# Mutations in a nanobody designed against a Burkholderiales protein

The starting design was a 123-residue nanobody with no reliably modelled position on its target, a regulator of ribonuclease activity B domain-containing protein from Burkholderiales. All structures and effects on binding described here were computed, not measured.

Target sequence, possibly a single domain: MTVQAQSPVPREQLEQMFANITKQTKWDMSRPMLWGYFFTNKSRPPLEAAAKELSAQGYKVVNIYLSDKDKPNAPDLWWLHVERVEAHSVESLHSRNTELAAFAKRSRLGAYDGMDVGPVAAVNK

Starting nanobody: QVQLQESGGGLVQAGGSLRLTCALSERTSNIRVMGWFRQPPGKEREFVASLRWKGRTTHYTDSVKGRFTISRDNAENTLYLQMNSLKTEDTAVYYCAAERPFYSSLLINADYWGQGTQVTVSS

A model of the two together, with the target as the first chain:
């Protein structure tokens, strides 16, 4: 019916991700972790506006940057990287991905490009 | 189907340098993260470094920070691992890996693997 606000990551892949993190790391996923969220657009100004809105919602803006080009003629691709220290379950992360995909659509961004995760201590740069 | 081929391994003295290369057989828009693992003799394969293919985010295991640099060539479909100040503990088979899902910074769900290239660091 509606195609807006679909998560770019299927729930089953999030289940696998959490299982693999538990098996392959000593991270305690029940505690806050450093979650990164990524958006793309063909130009920078819509990402700057989105960054402002996300910052007002409690995200920290890490960077807005131009992707390196794979070919000389490749179109520009800009990235917005935001982060937040928080805990997620599979359920809450799936909801967040859906919400951020919807946000990207409302903001007319090219895409919500997903997330990554690491321990809070890695924030030392 | 994406194929990964490592090269650049060899024998090197401690303190020396090597650059590993991973060639992709073709470009695919659905690869999101690439990186390197290594398997030391008698140990399990361990994460070394990763790079978000279209972005700028990199991650390193603690034992290689400041010594190893992951990078890519914009034009060549090629991933690099520059290894400086090598130690005997860096001796391992090094594997290139790629992941289509973009929810992990550690290539936890890597879909594609290379055959490996041997790095041997002598004292």
């Amino acid at each position: 019916m509606t195609v807006q606000a679909q998560s770019p990551v299927p729930r089953e892949q999030l289940e696998q991700m959490f299982a693999n993190i538990t098996k392959q790391t000593k991270w305690d996923m029940s505690r806050p972790m450093l979650w990164g969220y990524f958006f793309t657009n063909k130009s920078r100004p819509p990402l700057e506006a989105a960054a402002k809105e996300l910052s007002a919602q409690g995200y920290k803006v890490v960077n807005i940057y131009l992707s390196d080009k794979d070919k000389p003629n490749a179109p520009d691709l800009w990235w917005l990287h935001v982060e937040r220290v928080e805990a997620h379950s599979v359920e809450s992360l799936h909801s967040r991905n859906t919400e951020l995909a919807a946000f990207a659509k409302r903001s007319r961004l090219g895409a919500y490009d997903g997330m990554d995760v690491g321990p809070v201590a890695a924030v030392n740069k | 189907q994406v194929q990964l081929q490592e090269s650049g391994g060899g024998l090197v003295q401690a303190g020396g340098s090597l650059r590993l290369t991973c060639a992709l057989s073709e470009r695919t828009s659905n690869i999101r993260v690439m990186g390197w693992f290594r398997q030391p003799p008698g140990k399990e394969r361990e994460f070394v470094a990763s790079l978000r293919w279209k972005g700028r985010t990199t991650h390193y295991t603690d034992s290689v920070k400041g010594r190893f640099t992951i990078s890519r060539d914009n034009a060549e479909n090629t991933l690099y691992l520059q290894m400086n100040s090598l130690k005997t503990e860096d001796t391992a088979v090094y594997y290139c890996a790629a992941e289509r899902p973009f929810y992990s910074s550690l290539l936890i769900n890597a879909d594609y693997w290379g055959q490996g290239t041997q790095v041997t660091v002598s004292s």

Numbering runs sequentially along each chain rather than following an antibody scheme. Every mutation was made in the nanobody, on the running best.

## Mutant 1: arginine 52 to threonine

Arg52, in CDR2, had no assignable partner in the starting design. Predicted binding was weaker with threonine. The mutant also lacked a dependable pose, so contacts could not explain the loss.

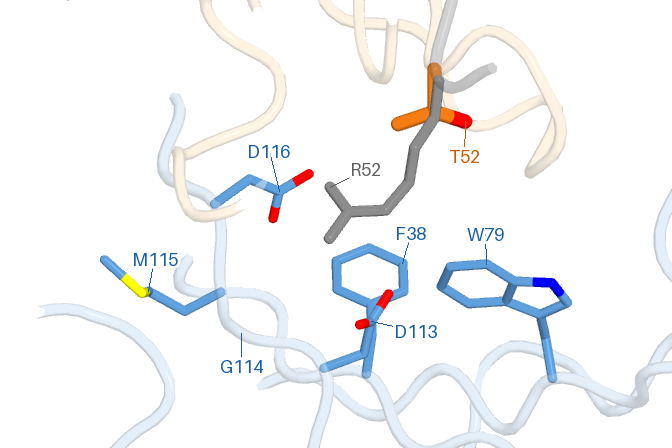
Arginine 52 to threonine, with the old side chain gray, the new one orange, and target residues, including Phe38, Asp113 and Asp116, blue. Only one of the repeated predictions is pictured each time, with dashes for its possible hydrogen bonds; some don't hold up in repeat predictions, and the text doesn't count them.

## Mutant 2: arginines 52 and 56 to aspartate, phenylalanine 102 to leucine, asparagine 109 to methionine

Two charge reversals in CDR2 accompanied two CDR3 mutations, all at positions without established contacts. The combination underperformed in silico, and its uncertain placement left the cause open.

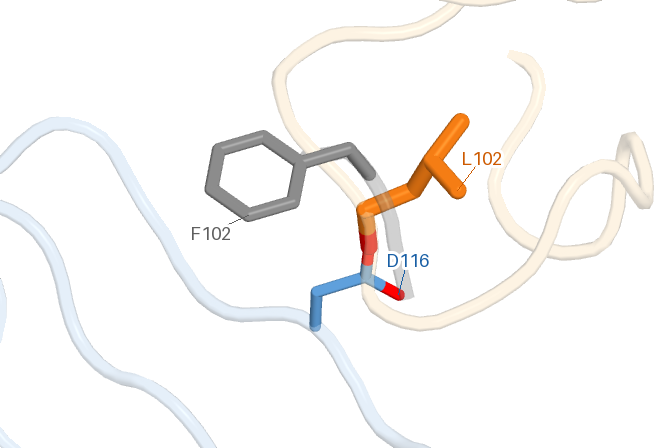
Phenylalanine 102 to leucine beside target Asp116, with the old binder laid onto the new pose.

## Mutant 3: arginine 56 to proline

Arg56 in CDR2 likewise had no defined partner. Proline was predicted to improve binding, and this mutant became the running best. The nanobody now took a definite position, with Pro56 against Tyr65 on a target strand. Proline's ring suits an aromatic face, and its restricted backbone may also have steadied the loop.

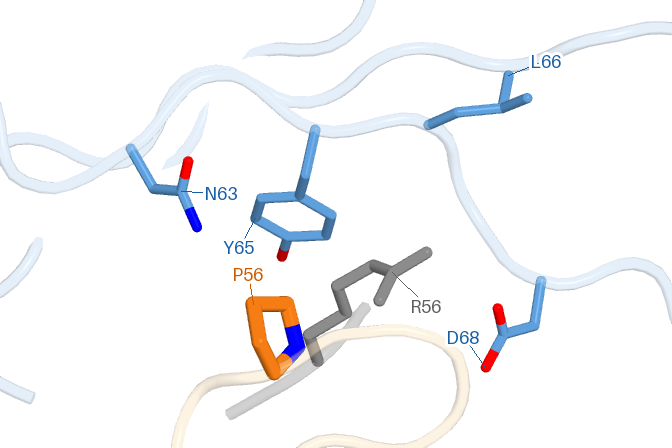
Arginine 56 to proline, with target Asn63, Tyr65, Leu66 and Asp68.

## Mutant 4: lysine 54 to leucine, phenylalanine 102 to aspartate, tyrosine 103 to lysine, leucine 106 to isoleucine

Lys54 in CDR2 had formed a salt bridge to Asp70 in a target loop, while its backbone bonded to Ser67 and Asp68. In CDR3, Phe102 had contacted target Asp113 and Met115, Tyr103 had covered target Val9, Gln13, Met17 and Met115, and Leu106 had met target Trp27. The result was a predicted loss. No reliable pose remained, perhaps because a salt bridge was removed while charges entered a largely nonpolar patch.

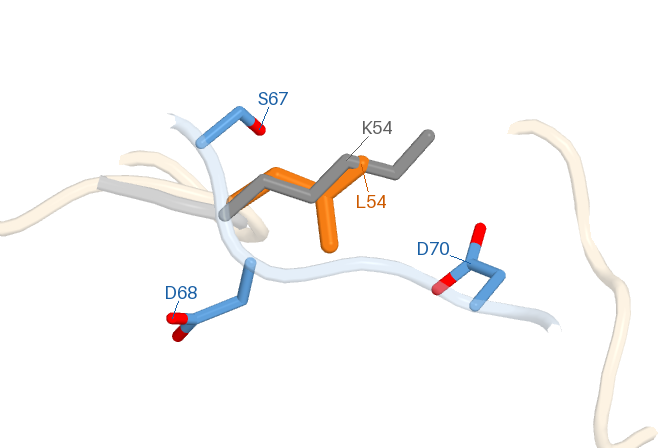
Lysine 54 to leucine, with target Ser67, Asp68 and Asp70.

## Mutant 5: arginine 52 to lysine, lysine 54 to phenylalanine, phenylalanine 102 to isoleucine, isoleucine 108 to leucine

Arg52 had rested on target Phe38 and paired with Asp113, which the nanobody's Phe102 also touched. Lys54 had held the target's acidic loop, and Ile108 in CDR3 had lain against its helical Asn20 and Ile21. These mutations were predicted to impair binding, and the pose became uncertain. Losing the charge at position 54 was one plausible cause.

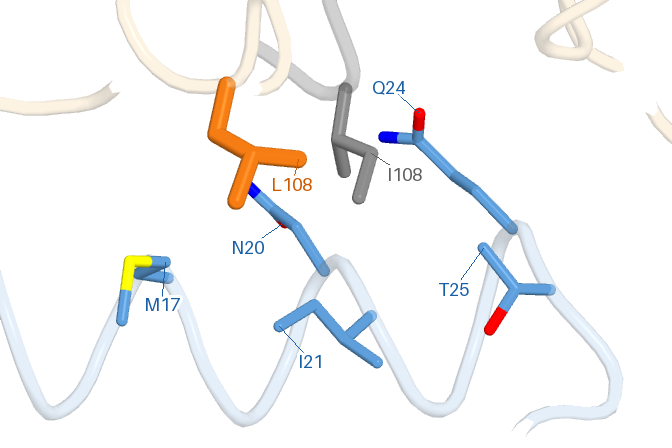
Isoleucine 108 to leucine, with target Met17, Asn20, Ile21, Gln24 and Thr25.

## Mutant 6: lysine 54 to aspartate, proline 56 to threonine, threonine 57 to methionine, tyrosine 103 to leucine

In CDR2, Lys54, Pro56 and Thr57 had engaged target Asp70, Tyr65 and His81, respectively, while Tyr103 had covered the patch around target Val9. The mutant underperformed in silico and could not be placed reliably. Aspartate may have been repelled by the acidic loop, though any of the four mutations could have contributed.

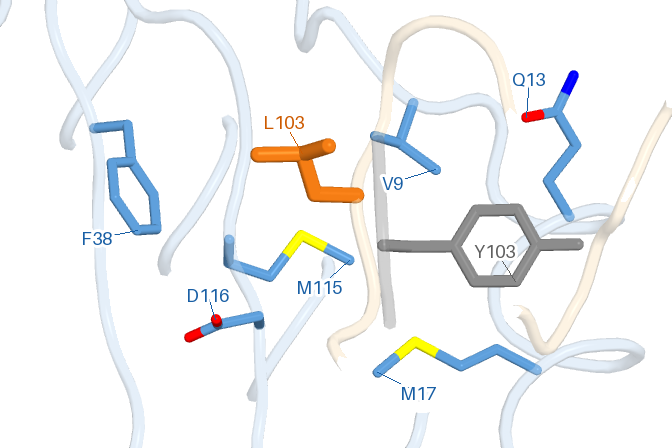
Tyrosine 103 to leucine, with target residues including Val9, Gln13, Met17 and Met115.

## Mutant 7: arginine 52 to aspartate, lysine 54 to serine, glycine 55 to valine, phenylalanine 102 to threonine

Arg52 and Lys54 had paired with target Asp113 and Asp70, Gly55 had grazed target Tyr65, and Phe102 had shared a backbone hydrogen bond with target Met115. Predicted binding weakened, leaving no trustworthy contacts. Removing two positive charges and adding a negative one probably suited this aspartate-rich surface poorly.

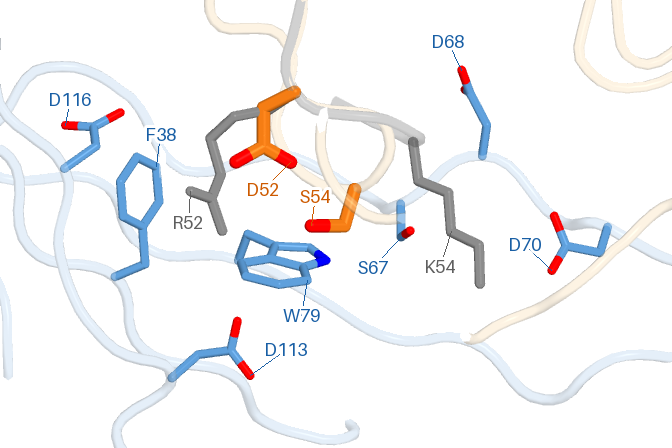
Lysine 54 to serine and arginine 52 to aspartate, overlaid on the earlier pose, with target residues including Phe38, Asp70 and Asp113.

## Mutant 8: lysine 54 to threonine

Lys54 had contacted target Ser67, Asp68 and Asp70. Replacing it alone brought a predicted loss and an unresolved pose. Threonine could in principle keep the backbone hydrogen bonds but not the salt bridge, suggesting that the long, positive side chain mattered.

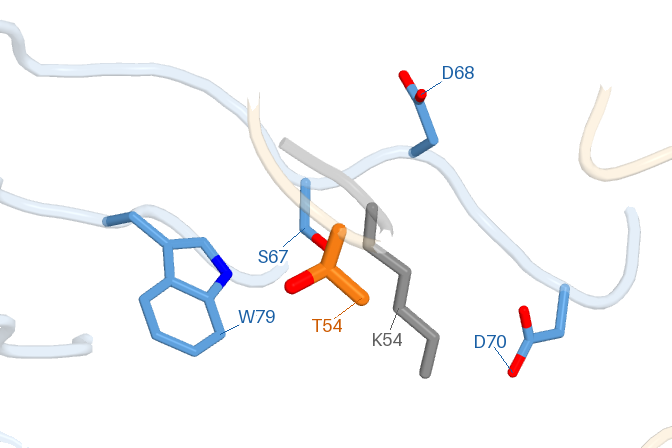
Lysine 54 to threonine, overlaid on the earlier pose, with target Ser67, Asp68, Asp70 and Trp79.

## Mutant 9: arginine 32 to asparagine, threonine 57 to serine, serine 105 to asparagine, asparagine 109 to isoleucine

Arg32 in CDR1 had formed a salt bridge with target Asp113. Thr57, Ser105 and Asn109 had hydrogen-bonded to the target's His81, Val117 backbone and Asn20, respectively. Predicted binding was weaker than for the running best. The model gave no clear placement, and the missing charge at position 32 was only one candidate explanation.

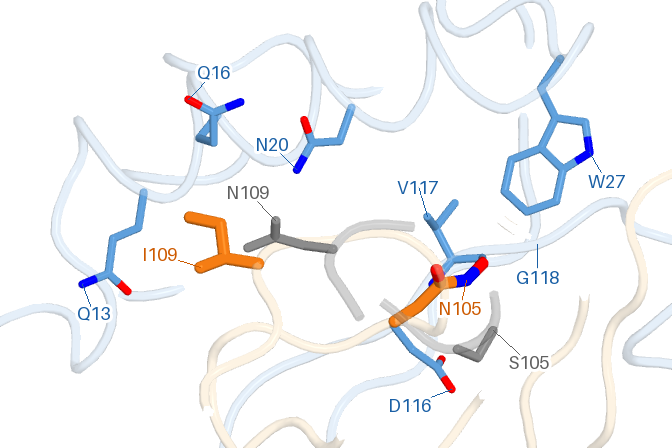
Serine 105 to asparagine and asparagine 109 to isoleucine, with target residues including Asn20, Asp116 and Val117.

## Mutant 10: threonine 58 to lysine

Thr58 in CDR2 had made no persistent contact with the target. Lysine was predicted to impair binding, and the pose lost definition. The contacts did not explain this result.

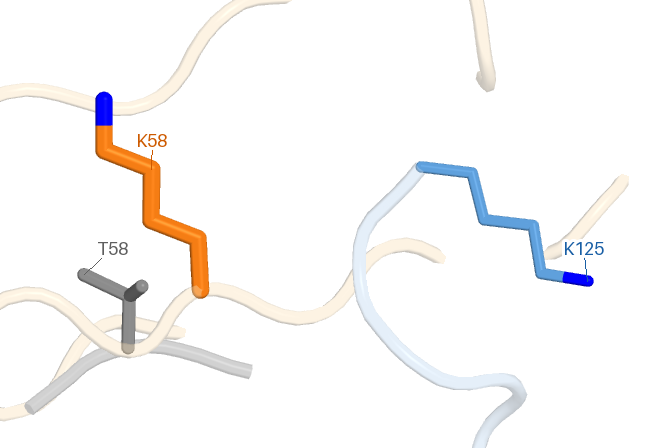
Threonine 58 to lysine, with target Lys125.

## Mutant 11: arginine 32 to lysine, arginine 52 to tyrosine, proline 56 to leucine, tyrosine 103 to arginine

Both arginines had paired with target Asp113, Pro56 had leaned on target Tyr65, and Tyr103 had covered the target's Val9 patch. The set underperformed in silico. No dependable pose emerged, possibly because charge pairing and ring packing were disturbed together.

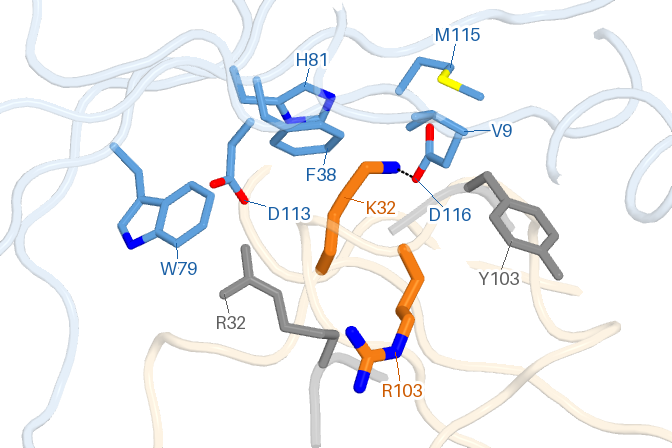
Tyrosine 103 to arginine and arginine 32 to lysine, with target residues including Val9, Asp113 and Met115.

## Mutant 12: proline 56 to arginine, threonine 57 to proline, tyrosine 103 to glutamate, isoleucine 108 to alanine

Pro56 and Thr57 had met the target's strands at Tyr65 and His81, while Tyr103 and Ile108 had lain along its helix. A predicted loss followed, with no settled placement. Undoing the proline at position 56 probably contributed, given its effect alone in mutant 3.

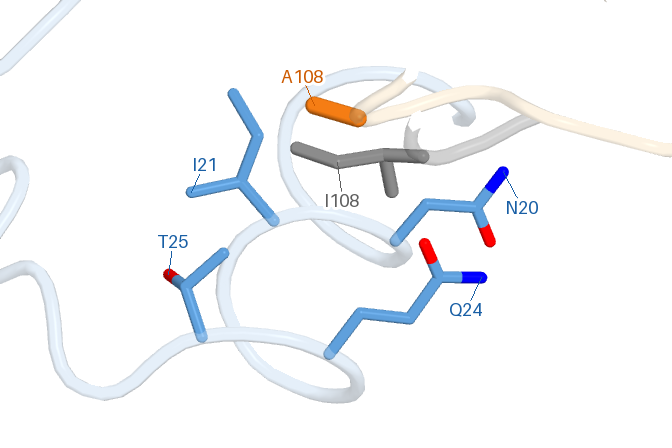
Isoleucine 108 to alanine, with target Asn20, Ile21, Gln24 and Thr25.

## Mutant 13: arginine 52 to histidine, proline 101 to arginine, isoleucine 108 to alanine, asparagine 109 to glutamate

Arg52 had engaged target Phe38 and Asp113, Ile108 and Asn109 had both touched target Asn20, and Pro101 in CDR3 had lacked a steady partner. Predicted binding was far stronger, and all four mutations joined Pro56 in the running best.

His52 stayed against target Phe38 and hydrogen-bonded to Asp116 in place of the old salt bridge. Ala108 met target Met17 and bonded through its backbone to Asn20, whereas Arg101 and Glu109 only brushed target Gln13 and Asn20. Elsewhere, Ser29 and His59 gained contacts with target Asp70 and Asp116, and Lys54 lost its bond to target Ser67. Smaller side chains at 52 and 108 may have allowed a closer fit, but neither mutation was tested alone.

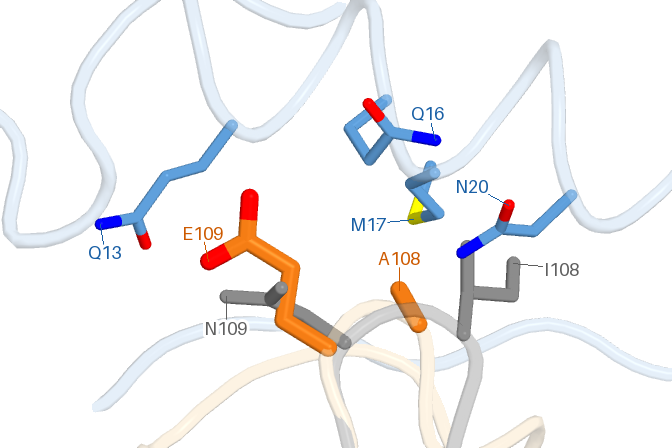
Isoleucine 108 to alanine and asparagine 109 to glutamate, with target Gln13, Gln16, Met17 and Asn20 and the old binder laid onto the new pose.

## Mutant 14: isoleucine 31 to leucine, lysine 54 to arginine, serine 104 to asparagine, leucine 106 to isoleucine

Ile31 in CDR1 had lacked a lasting contact, and Lys54 had held target Asp68 and Asp70. In CDR3, Ser104 had skimmed target Met17, Met115 and Asp116, and Leu106 had rested on target Trp27. This mutant outperformed the running best in silico and replaced it.

Arg54 kept lysine's interactions and added packing against target Asp68. Asn104 reached target Phe38 and hydrogen-bonded to the Asp113 backbone. Leu31 and Ile106 had no steady partners, Ser29 left target Asp70, and Ser105 lost its bond to target Val117. The added contacts at 54 and 104 plausibly outweighed these losses, although their effects were not separated.

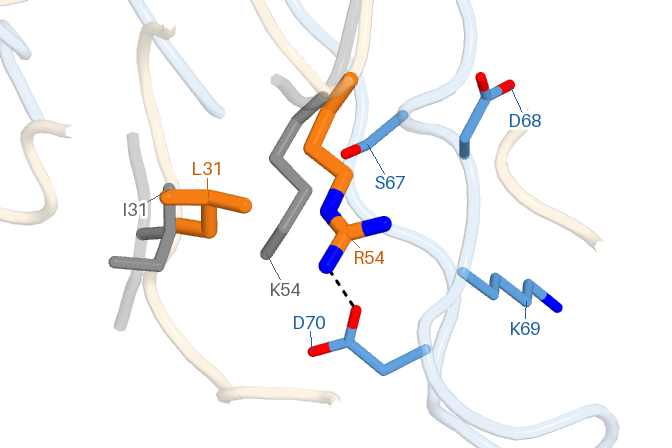
Lysine 54 to arginine and isoleucine 31 to leucine, with target Ser67, Asp68, Lys69 and Asp70.

## Mutant 15: arginine 54 to serine, tyrosine 103 to glycine, asparagine 104 to threonine, glutamate 109 to aspartate

Arg54 had gripped the target's acidic loop, Tyr103 its Val9 and Gln13, and Asn104 its Phe38 and Asp113. Glu109 had lightly touched target Gln13. The predicted loss was large, and the mutations were discarded.

The pose shifted. Ser54 kept only the backbone bond to target Asp68, Gly103 and Thr104 made no stable contacts, and neighboring Ser105 and Leu107 lost interactions. Asp109 met target Met17 and hydrogen-bonded to Asn20, apparently too little to replace several anchors.

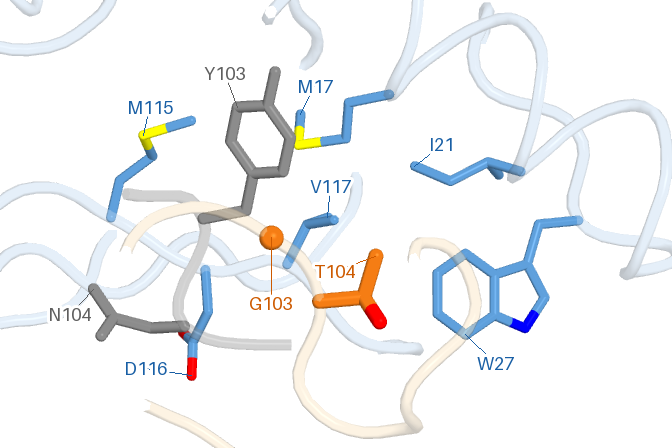
Asparagine 104 to threonine and tyrosine 103 to glycine, with target residues including Met17, Met115 and Asp116 and the old binder laid onto the new pose.

## The final design and what the predictions favored

Mutant 14 was the best overall, with far stronger predicted binding than the start and a confidently modelled interface. It combined the mutations of mutants 3, 13 and 14.

Final nanobody: QVQLQESGGGLVQAGGSLRLTCALSERTSNLRVMGWFRQPPGKEREFVASLHWRGPTTHYTDSVKGRFTISRDNAENTLYLQMNSLKTEDTAVYYCAAERRFYNSILAEADYWGQGTQVTVSS

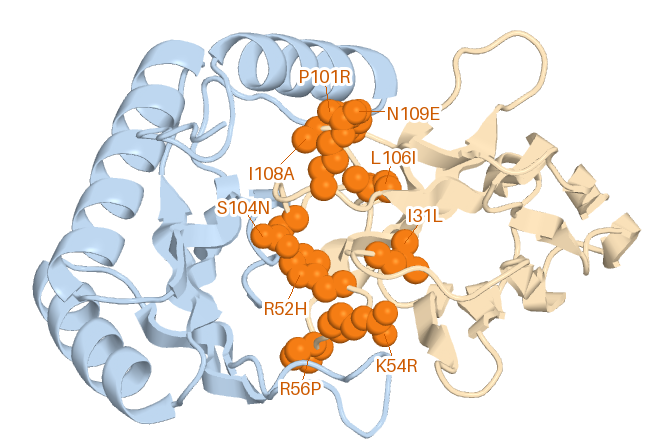
The final complex, with the target pale blue, the nanobody pale orange, and side chains differing from the start as orange spheres.

The predictions favored long, positive side chains facing the target's aspartates: nanobody Arg32 at Asp113, Arg54 at Asp70 and framework Arg72 at Asp68. Across the target's strands they favored rings and compact polar groups, with Pro56 on target Tyr65, Thr57 on target His81, His52 and Asn104 on target Phe38, and His52 and His59 bonding to target Asp116.

Along the target's helix and adjoining loops, the favored side chains were aromatic or nonpolar. Tyr103 covered target Val9 and Gln13, Leu107 met target Ile21, Thr25 and Trp27, and Ala108 met target Met17. Framework Phe37 and Phe47 added contacts around target Gln24.

Single mutations supported proline at 56 and a positive charge at 54 most directly, and argued against threonine at 52 and lysine at 58. Aspartate in CDR2 and replacement of Phe102 or Tyr103 also appeared best avoided, although those predicted losses always involved other mutations.